# Minibinder design against a Halomonas head-tail joining protein

The target is a head-tail joining protein from Halomonas.

Target sequence: MSFSDLSDRLDEAVMEHLADTQSGTYTPATGDPVTLPVIVERDVERTVGGYQGTVVERRTELSVLLADLPDAKRGETITVGSDTWVLETPLANDGRWITWKVKPERP

Starting binder: HLSRAEREARERMRRRLLILLPIVDEIAAETAALAERLARNGEFPPRRRRESEELQAKLAKTRARIFRQLAQ

This is the structural model for those sequences.
Amino acid sequence: MSFSDLSDRLDEAVMEHLADTQSGTYTPATGDPVTLPVIVERDVERTVGGYQGTVVERRTELSVLLADLPDAKRGETITVGSDTWVLETPLANDGRWITWKVKPERP
Amino acid sequence: HLSRAEREARERMRRRLLILLPIVDEIAAETAALAERLARNGEFPPRRRRESEELQAKLAKTRARIFRQLAQ
Repeated sequence: MSFSDLSDRLDEAVMEHLADTQSGTYTPATGDPVTLPVIVERDVERTVGGYQGTVVERRTELSVLLADLPDAKRGETITVGSDTWVLETPLANDGRWITWKVKPERP
Repeated sequence: HLSRAEREARERMRRRLLILLPIVDEIAAETAALAERLARNGEFPPRRRRESEELQAKLAKTRARIFRQLAQ
């Protein structure tokens, strides 16, 4: 039993129980669409630092395995069910999962 | 107003979160136990200590995510 084995168990449990039951479809600027498991967390309130001090931001966060989507870029989209999300800002990358701040494609 | 499909999806997610939470807590307990055993045995160099701390932080973030979604 190693810390790596325990981390793998956590990733497997998270994927099984938190990933959307429908796959997401990533549409790159060039190339073919890619189907992958995604975790979408809507209406997350985060405290962020800004030029004018600390603010509370409400945002949607989208997480995927980095191995599934190593080269995703700002402006590209991922569709999950009937929702299409535009990738805005990478928020976190722990070497296995990458989390993006996203916005809805339709205004 | 939530549709029937939306209400059912939220209930399924809630059930999944309640199943996941004890699994996360079990892994956290096993992580702490491993760290303690390695420390007692003198087998806890800086590299393994960093691995333990990173995993504990990951567990805490996952747990916080679960509670945020349950609160919705």

All structures and binding changes here are computed predictions, not laboratory measurements.

## Along the target's N-terminal helix and out to Glu41

Round 1. Provided p.Leu34Glu is present, the binder's predicted hold on the target stays about the same. In the binder's first helix, Leu34 rests against target Ser2 and Phe3. Glutamate keeps only the Phe3 contact, and binder Ala35 loses its own, so this edge appears to tolerate a charged side chain. The starting design remains the parent sequence, which is replaced only when a round improves on it.

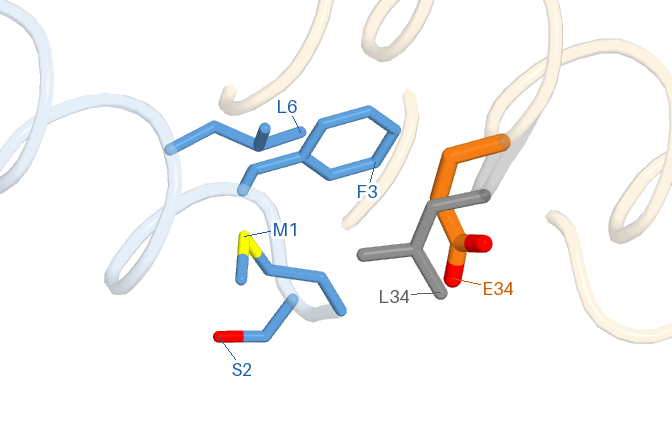
The p.Leu34Glu edit beside target Ser2 and Phe3, with the old side chain gray, the new one orange and target residues blue. Each close-up shows one of several predicted models, with close polar atoms joined by dashes; the text counts only contacts that most of the models share.

Round 2. If the binder is given p.Met13Thr + p.Glu30Leu + p.Phe44Glu + p.Arg48Lys, it is predicted to bind about as well as before. Leu30 still lies against target Leu6 but cannot keep the salt bridge to Arg9. In the binder's loop, position 44 lets go of target Phe3. Position 13 loses a faint contact with target Leu18, while 48 still only grazes Phe3. The lost contacts seem dispensable, although the edits could offset one another.

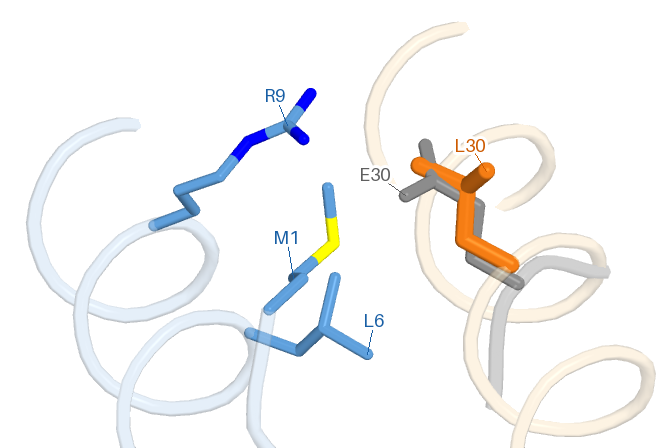
The p.Glu30Leu edit near target Leu6 and Arg9.

Round 3. When introduced into this binder, p.Ile19Lys + p.Phe44Asp + p.Arg65Ala + p.Arg68Gly impairs predicted binding. Lys19 preserves the packing on target His17, but Asp44 leaves Phe3. On the binder's second helix, both arginines lose their salt bridges to target Glu41, and position 65 also gives up packing on Leu18 and a hydrogen bond to Ser63. The binder shifts, and its Gln72 releases the backbone of target Arg42. Losing the arginines is a plausible cause, but this round cannot separate the edits.

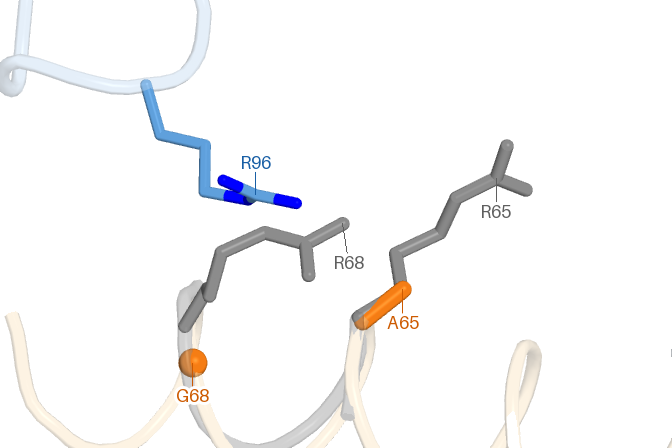
The p.Arg65Ala + p.Arg68Gly edits with target Arg96, the old binder laid onto the new pose.

Round 4. With p.Glu30Asp present, the modelled grip is essentially unchanged. The shorter acid keeps the salt bridge to target Arg9 and loses the packing on Leu6. Round 2 made the opposite trade, which suggests that neither contact is essential on its own.

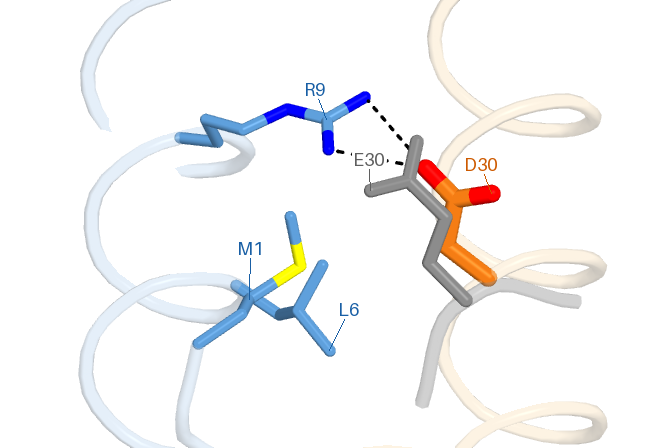
The p.Glu30Asp edit near target Leu6 and Arg9.

Round 5. If given p.Leu59Asn, the binder is expected to bind much as the parent sequence does. Leu59, on its second helix, packs against target Leu10, which asparagine only brushes. A polar replacement might seem costly beside a leucine, but other binder residues, including Ile27, also cover Leu10 and may be enough.

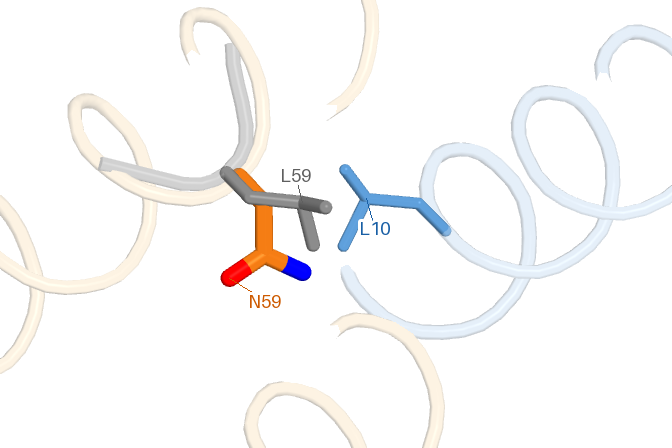
The p.Leu59Asn edit beside target Leu10.

Round 6. Introducing p.Leu34Met has no clear effect on predicted binding. The flexible methionine adds target Met1 and Leu6 to the existing contacts with Ser2 and Phe3. Elsewhere, binder Arg16 gains a salt bridge to target Asp20, and binder Ala35 loses Phe3. Broader coverage from position 34 appears to matter as little as narrower coverage did.

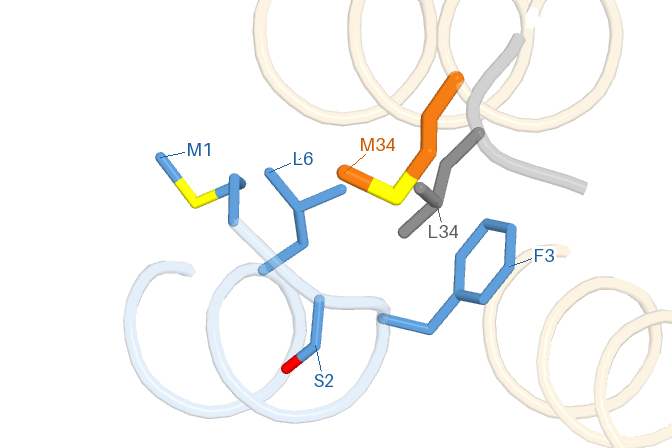
The p.Leu34Met edit among target Met1, Ser2, Phe3 and Leu6.

## The second binder helix, from target Asp11 and Asp94 to Glu41

Round 7. Provided p.Lys58Arg is present, the binder's hold is predicted to tighten greatly. Lys58 hydrogen-bonds to target Ser7, packs on Leu10 and forms a salt bridge with Asp11. Arginine keeps all of this and reaches a target loop, where it pairs with Asp94 and packs against Asp94 and Arg96.

Its longer reach and broad guanidinium group probably let it span the acids on helix and loop. That appears to outweigh both the nearby positive charge of target Arg96 and the loss of binder Arg65's packing on Glu41. This design becomes the parent sequence.

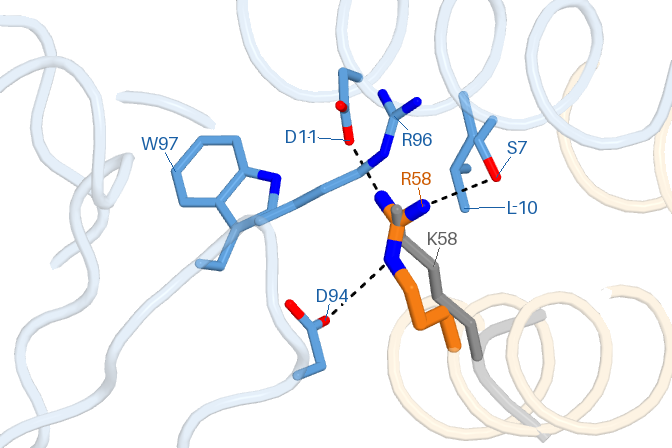
The p.Lys58Arg edit among target Ser7, Leu10, Asp11, Asp94 and Arg96.

Round 8. If the binder is given p.Arg58Tyr, it is predicted to bind worse. Tyrosine packs on target Leu10, Asp11, Arg96 and Trp97, and hydrogen-bonds to Asp11 and Trp97. However, it loses the Ser7 hydrogen bond and the salt bridges. Binder Lys61 takes over the pairing with target Asp94, and binder Arg65 packs on Glu41 again, without making up the difference. An aromatic ring fits here, but it seems an incomplete substitute for the charge.

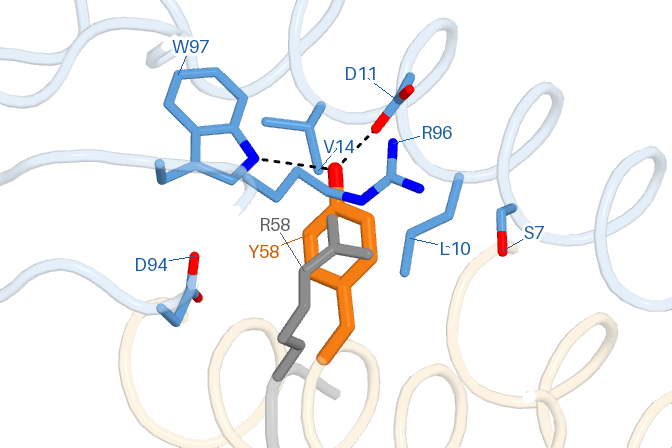
The p.Arg58Tyr edit near target Leu10, Asp11, Arg96 and Trp97.

Round 9. Introducing p.Gln69Val weakens predicted binding. Near the end of the binder's second helix, Gln69 lies against target Glu41, whereas valine finds no lasting contact. Binder Arg65 regains its packing on Glu41, and binder Leu20 loses target Leu18. Valine may be too short and nonpolar for this acidic site, and its branched side chain is also less suited to a helix.

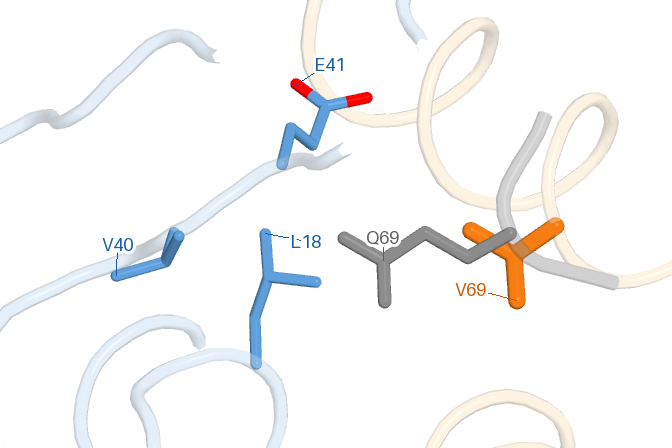
The p.Gln69Val edit near target Leu18, Val40 and Glu41.

Round 10. With p.Glu54Met in place, the computed hold stays about level. Binder Glu54 has no consistent partner on the target, and methionine only skims Asp94. Removing an acid near that aspartate might be expected to help, but the position seems too peripheral to matter.

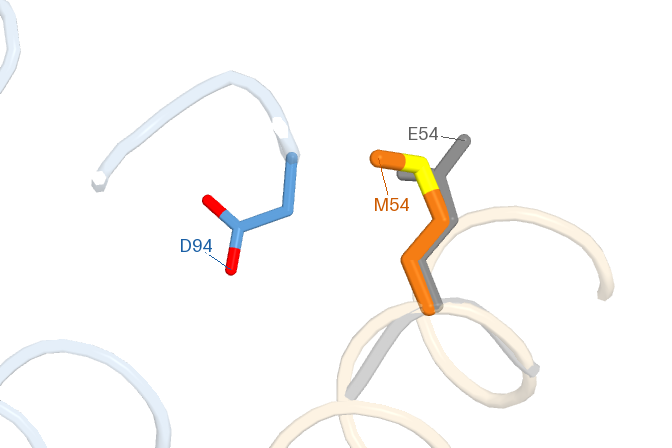
The p.Glu54Met edit near target Asp94.

Round 11. If given p.Leu20Tyr + p.Leu34Ala + p.Phe44Leu + p.Arg58Ile, the binder is predicted to bind far worse. In the parent sequence, Leu20 sits against target Ala13, His17 and Leu18, positions 34 and 44 meet Phe3, and Arg58 links Asp11 to Asp94. The variant has no reliable modelled placement, so its contacts cannot be read. Isoleucine cannot form arginine's salt bridges, but the bulkier Tyr20 or the other edits may contribute too.

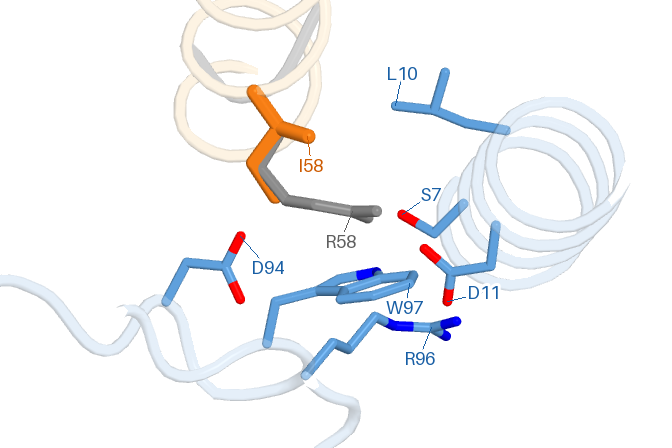
The p.Arg58Ile edit near target Asp11 and Asp94, the variant laid onto the earlier design's pose.

Round 12. When introduced alone, p.Arg58Val severely impairs predicted binding. Valine makes only glancing contact with target Leu10 and Asp94, and the hydrogen bond and salt bridges disappear. Changing this position is thus enough for a large loss. Tyrosine's milder penalty suggests that reach and hydrogen bonding recover part of what the charge provides.

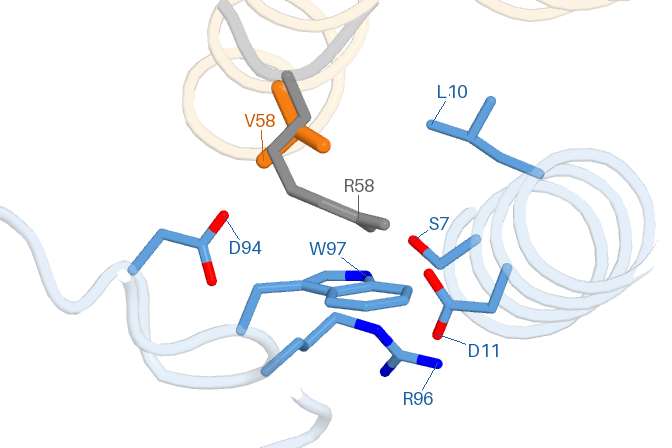
The p.Arg58Val edit near target Leu10, Asp11 and Asp94.

Round 13. With p.Arg16Leu + p.Ile27Val + p.Arg58His + p.Thr62Ile present, the predicted hold loosens sharply. In the parent sequence, Arg16 packs on target His17 and hydrogen-bonds to the backbone of Glu16 and Ala19. Binder Ile27 covers target Leu6, Arg9 and Leu10, while binder Thr62 lightly meets Leu10 and Val14. The variant cannot be placed with confidence. Histidine is shorter than arginine and mostly uncharged, making position 58 a suspect, but no single edit can be blamed.

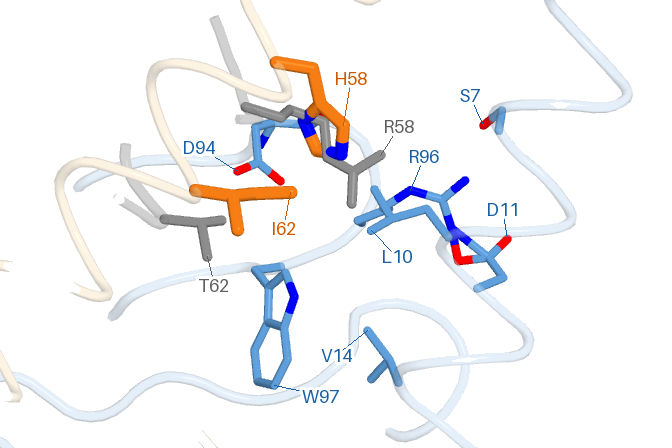
The p.Arg58His + p.Thr62Ile edits near target Leu10, Asp11, Val14 and Asp94.

## Target Glu41, His17 and the rim around Phe3

Round 14. If the binder is given p.Arg68Asn, it is expected to bind far worse. Arg68 forms a salt bridge with Glu41 on a target strand, despite lying close to the target's positive Arg46. Asparagine loses the bridge and only brushes Arg46, while binder Arg16 loses its hydrogen bond to the backbone of target Glu16. The attraction to Glu41 apparently matters much more than the nearby repulsion, consistent with round 3.

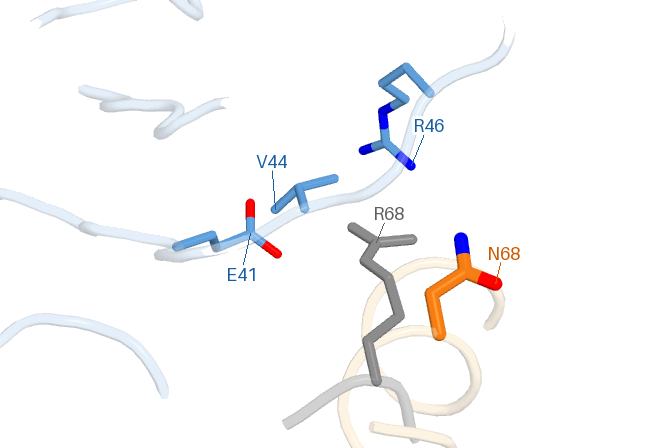
The p.Arg68Asn edit near target Glu41, Val44 and Arg46.

Round 15. Introducing p.Leu17Met + p.Leu38Ile + p.Phe44Tyr + p.Arg48Leu leaves predicted binding about where it was. Binder Met17 turns a light touch on target Leu18 into packing. Around target Phe3, Ile38 keeps its contact, Tyr44 draws back and Leu48 remains marginal. Binder Arg65 gains packing on target Glu41, while binder Arg16 loses its bond to the Glu16 backbone. These small gains and losses may cancel, and none of the edits is kept.

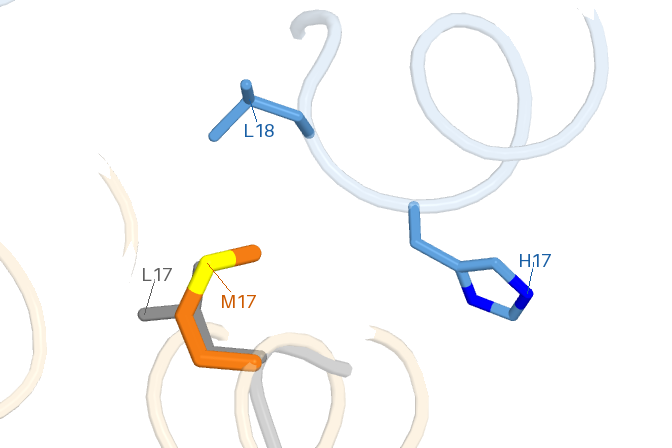
The p.Leu17Met edit beside target His17 and Leu18.

Round 16. Provided p.Met13Arg + p.Leu34Glu + p.Arg48Leu + p.Lys61Val is present, the binder's predicted hold tightens. Leu48 now packs against target Phe3, which arginine only grazed, and Glu34 keeps Phe3 while losing Ser2. Position 13 gives up faint contacts with target His17 and Leu18, and position 61 has no stable contact before or after.

Leucine against an aromatic ring is a plausible gain. However, p.Arg48Leu was also in the neutral round 15, and p.Leu34Glu made no difference in round 1. The contacts do not settle the cause, so the credit belongs to the set. All four edits enter the parent sequence.

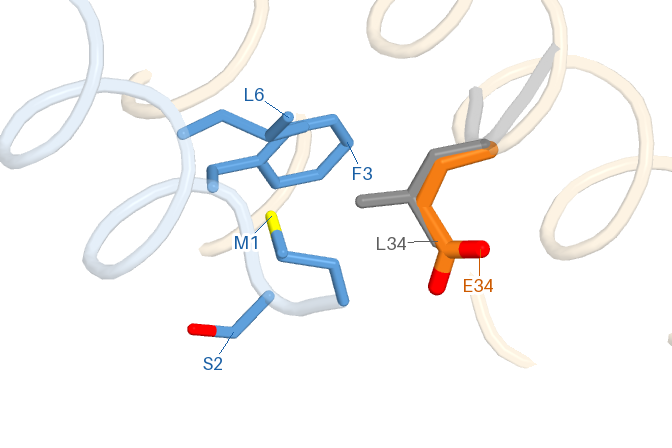
The p.Leu34Glu edit near target Ser2 and Phe3.

Round 17. If given p.Glu30Gln, the binder is predicted to bind about equally well. Glutamine keeps the packing on target Leu6 and replaces the salt bridge to Arg9 with a hydrogen bond. As with leucine earlier, a negative charge seems optional here.

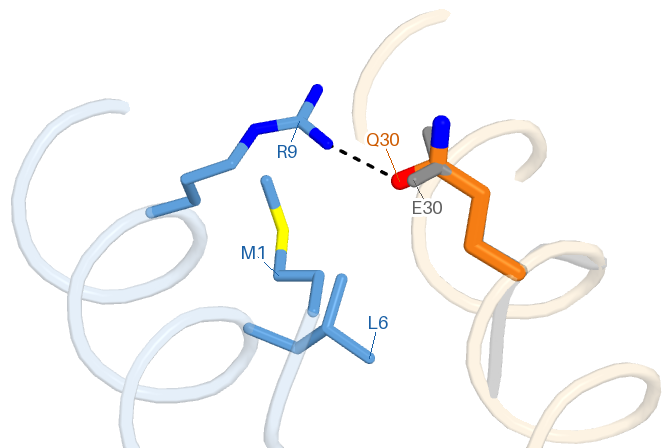
The p.Glu30Gln edit near target Leu6 and Arg9.

Round 18. Introducing p.Ser52Asn has no appreciable effect on modelled binding. Both side chains pack against target Phe3 from the binder's second helix. There appears to be room for the amide, but it finds no new partner.

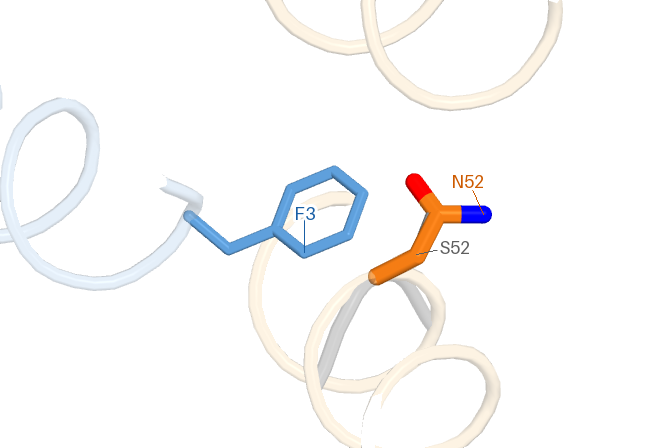
The p.Ser52Asn edit beside target Phe3.

Round 19. With p.Arg16Asn + p.Glu34Pro + p.Glu51Lys + p.Leu59Asp present, the predicted hold loosens. Asn16 stays on target His17 but loses the hydrogen bonds to the backbone of Glu16 and Ala19. Pro34 keeps target Phe3, while Lys51 and Asp59 largely withdraw from Phe3 and Leu10, respectively. Binder Glu26 gains a salt bridge to target Arg9, and binder Arg65 packs on Glu41.

The lost hydrogen bonds, a proline within a helix and an acid beside a hydrophobic residue could each contribute. The parent sequence stays as it was.

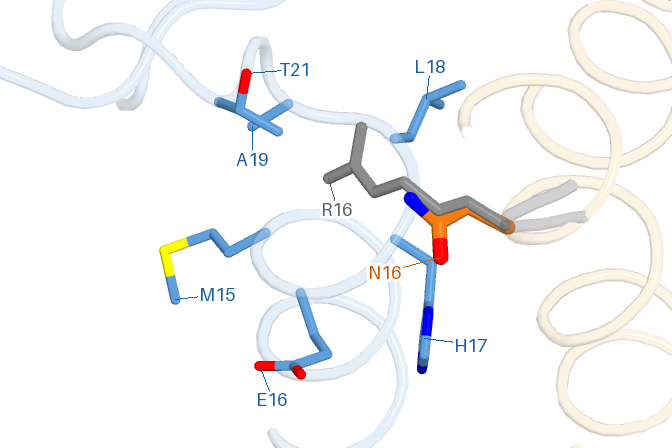
The p.Arg16Asn edit near target Glu16, His17 and Ala19.

## The full interface and what it favors

The best design comes from round 16 and is predicted to bind far better than the start. It carries p.Met13Arg + p.Leu34Glu + p.Arg48Leu + p.Lys58Arg + p.Lys61Val, and its interface is modelled with confidence.

Final binder: HLSRAEREARERRRRRLLILLPIVDEIAAETAAEAERLARNGEFPPRLRRESEELQARLAVTRARIFRQLAQ

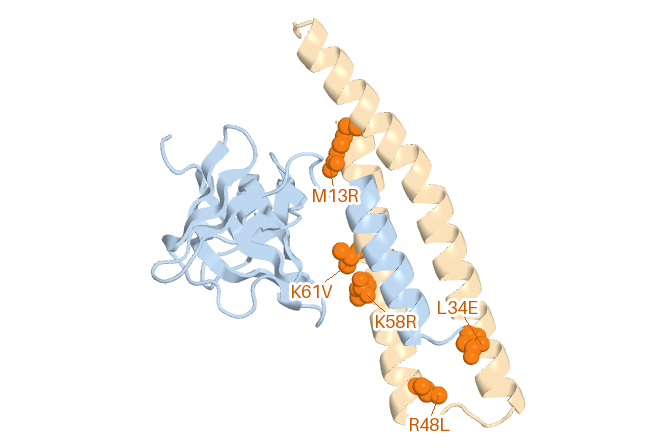
The final complex, with the target pale blue, the binder pale orange and side chains that differ from the start as orange spheres.

The predictions chiefly favor long, positively charged side chains facing the target's acids. Binder position 58 does best with arginine, which spans target Asp11 and Asp94. Binder Arg68 is favored opposite target Glu41, with Gln69 packing alongside. Binder Arg65 also pairs with Glu41, though it is never tested alone.

Along the target's helix, the modelled binder places nonpolar Ile27 and Leu55 around Leu6, and Ile19 and Leu20 against His17. Binder Leu38, Phe44 and Leu48 surround target Phe3, and binder Arg16 reaches the target backbone. The individual importance of these residues is unresolved. Binder positions 30, 34, 52, 54 and 59 accept the single substitutions tried, with no clear gain.

The predictions argue against short or uncharged replacements at binder positions 58 and 68, even to relieve repulsion from a neighboring target arginine, and against valine at 69. They favor preserving the salt bridges to Asp11, Asp94 and Glu41 over adding packing at the rim.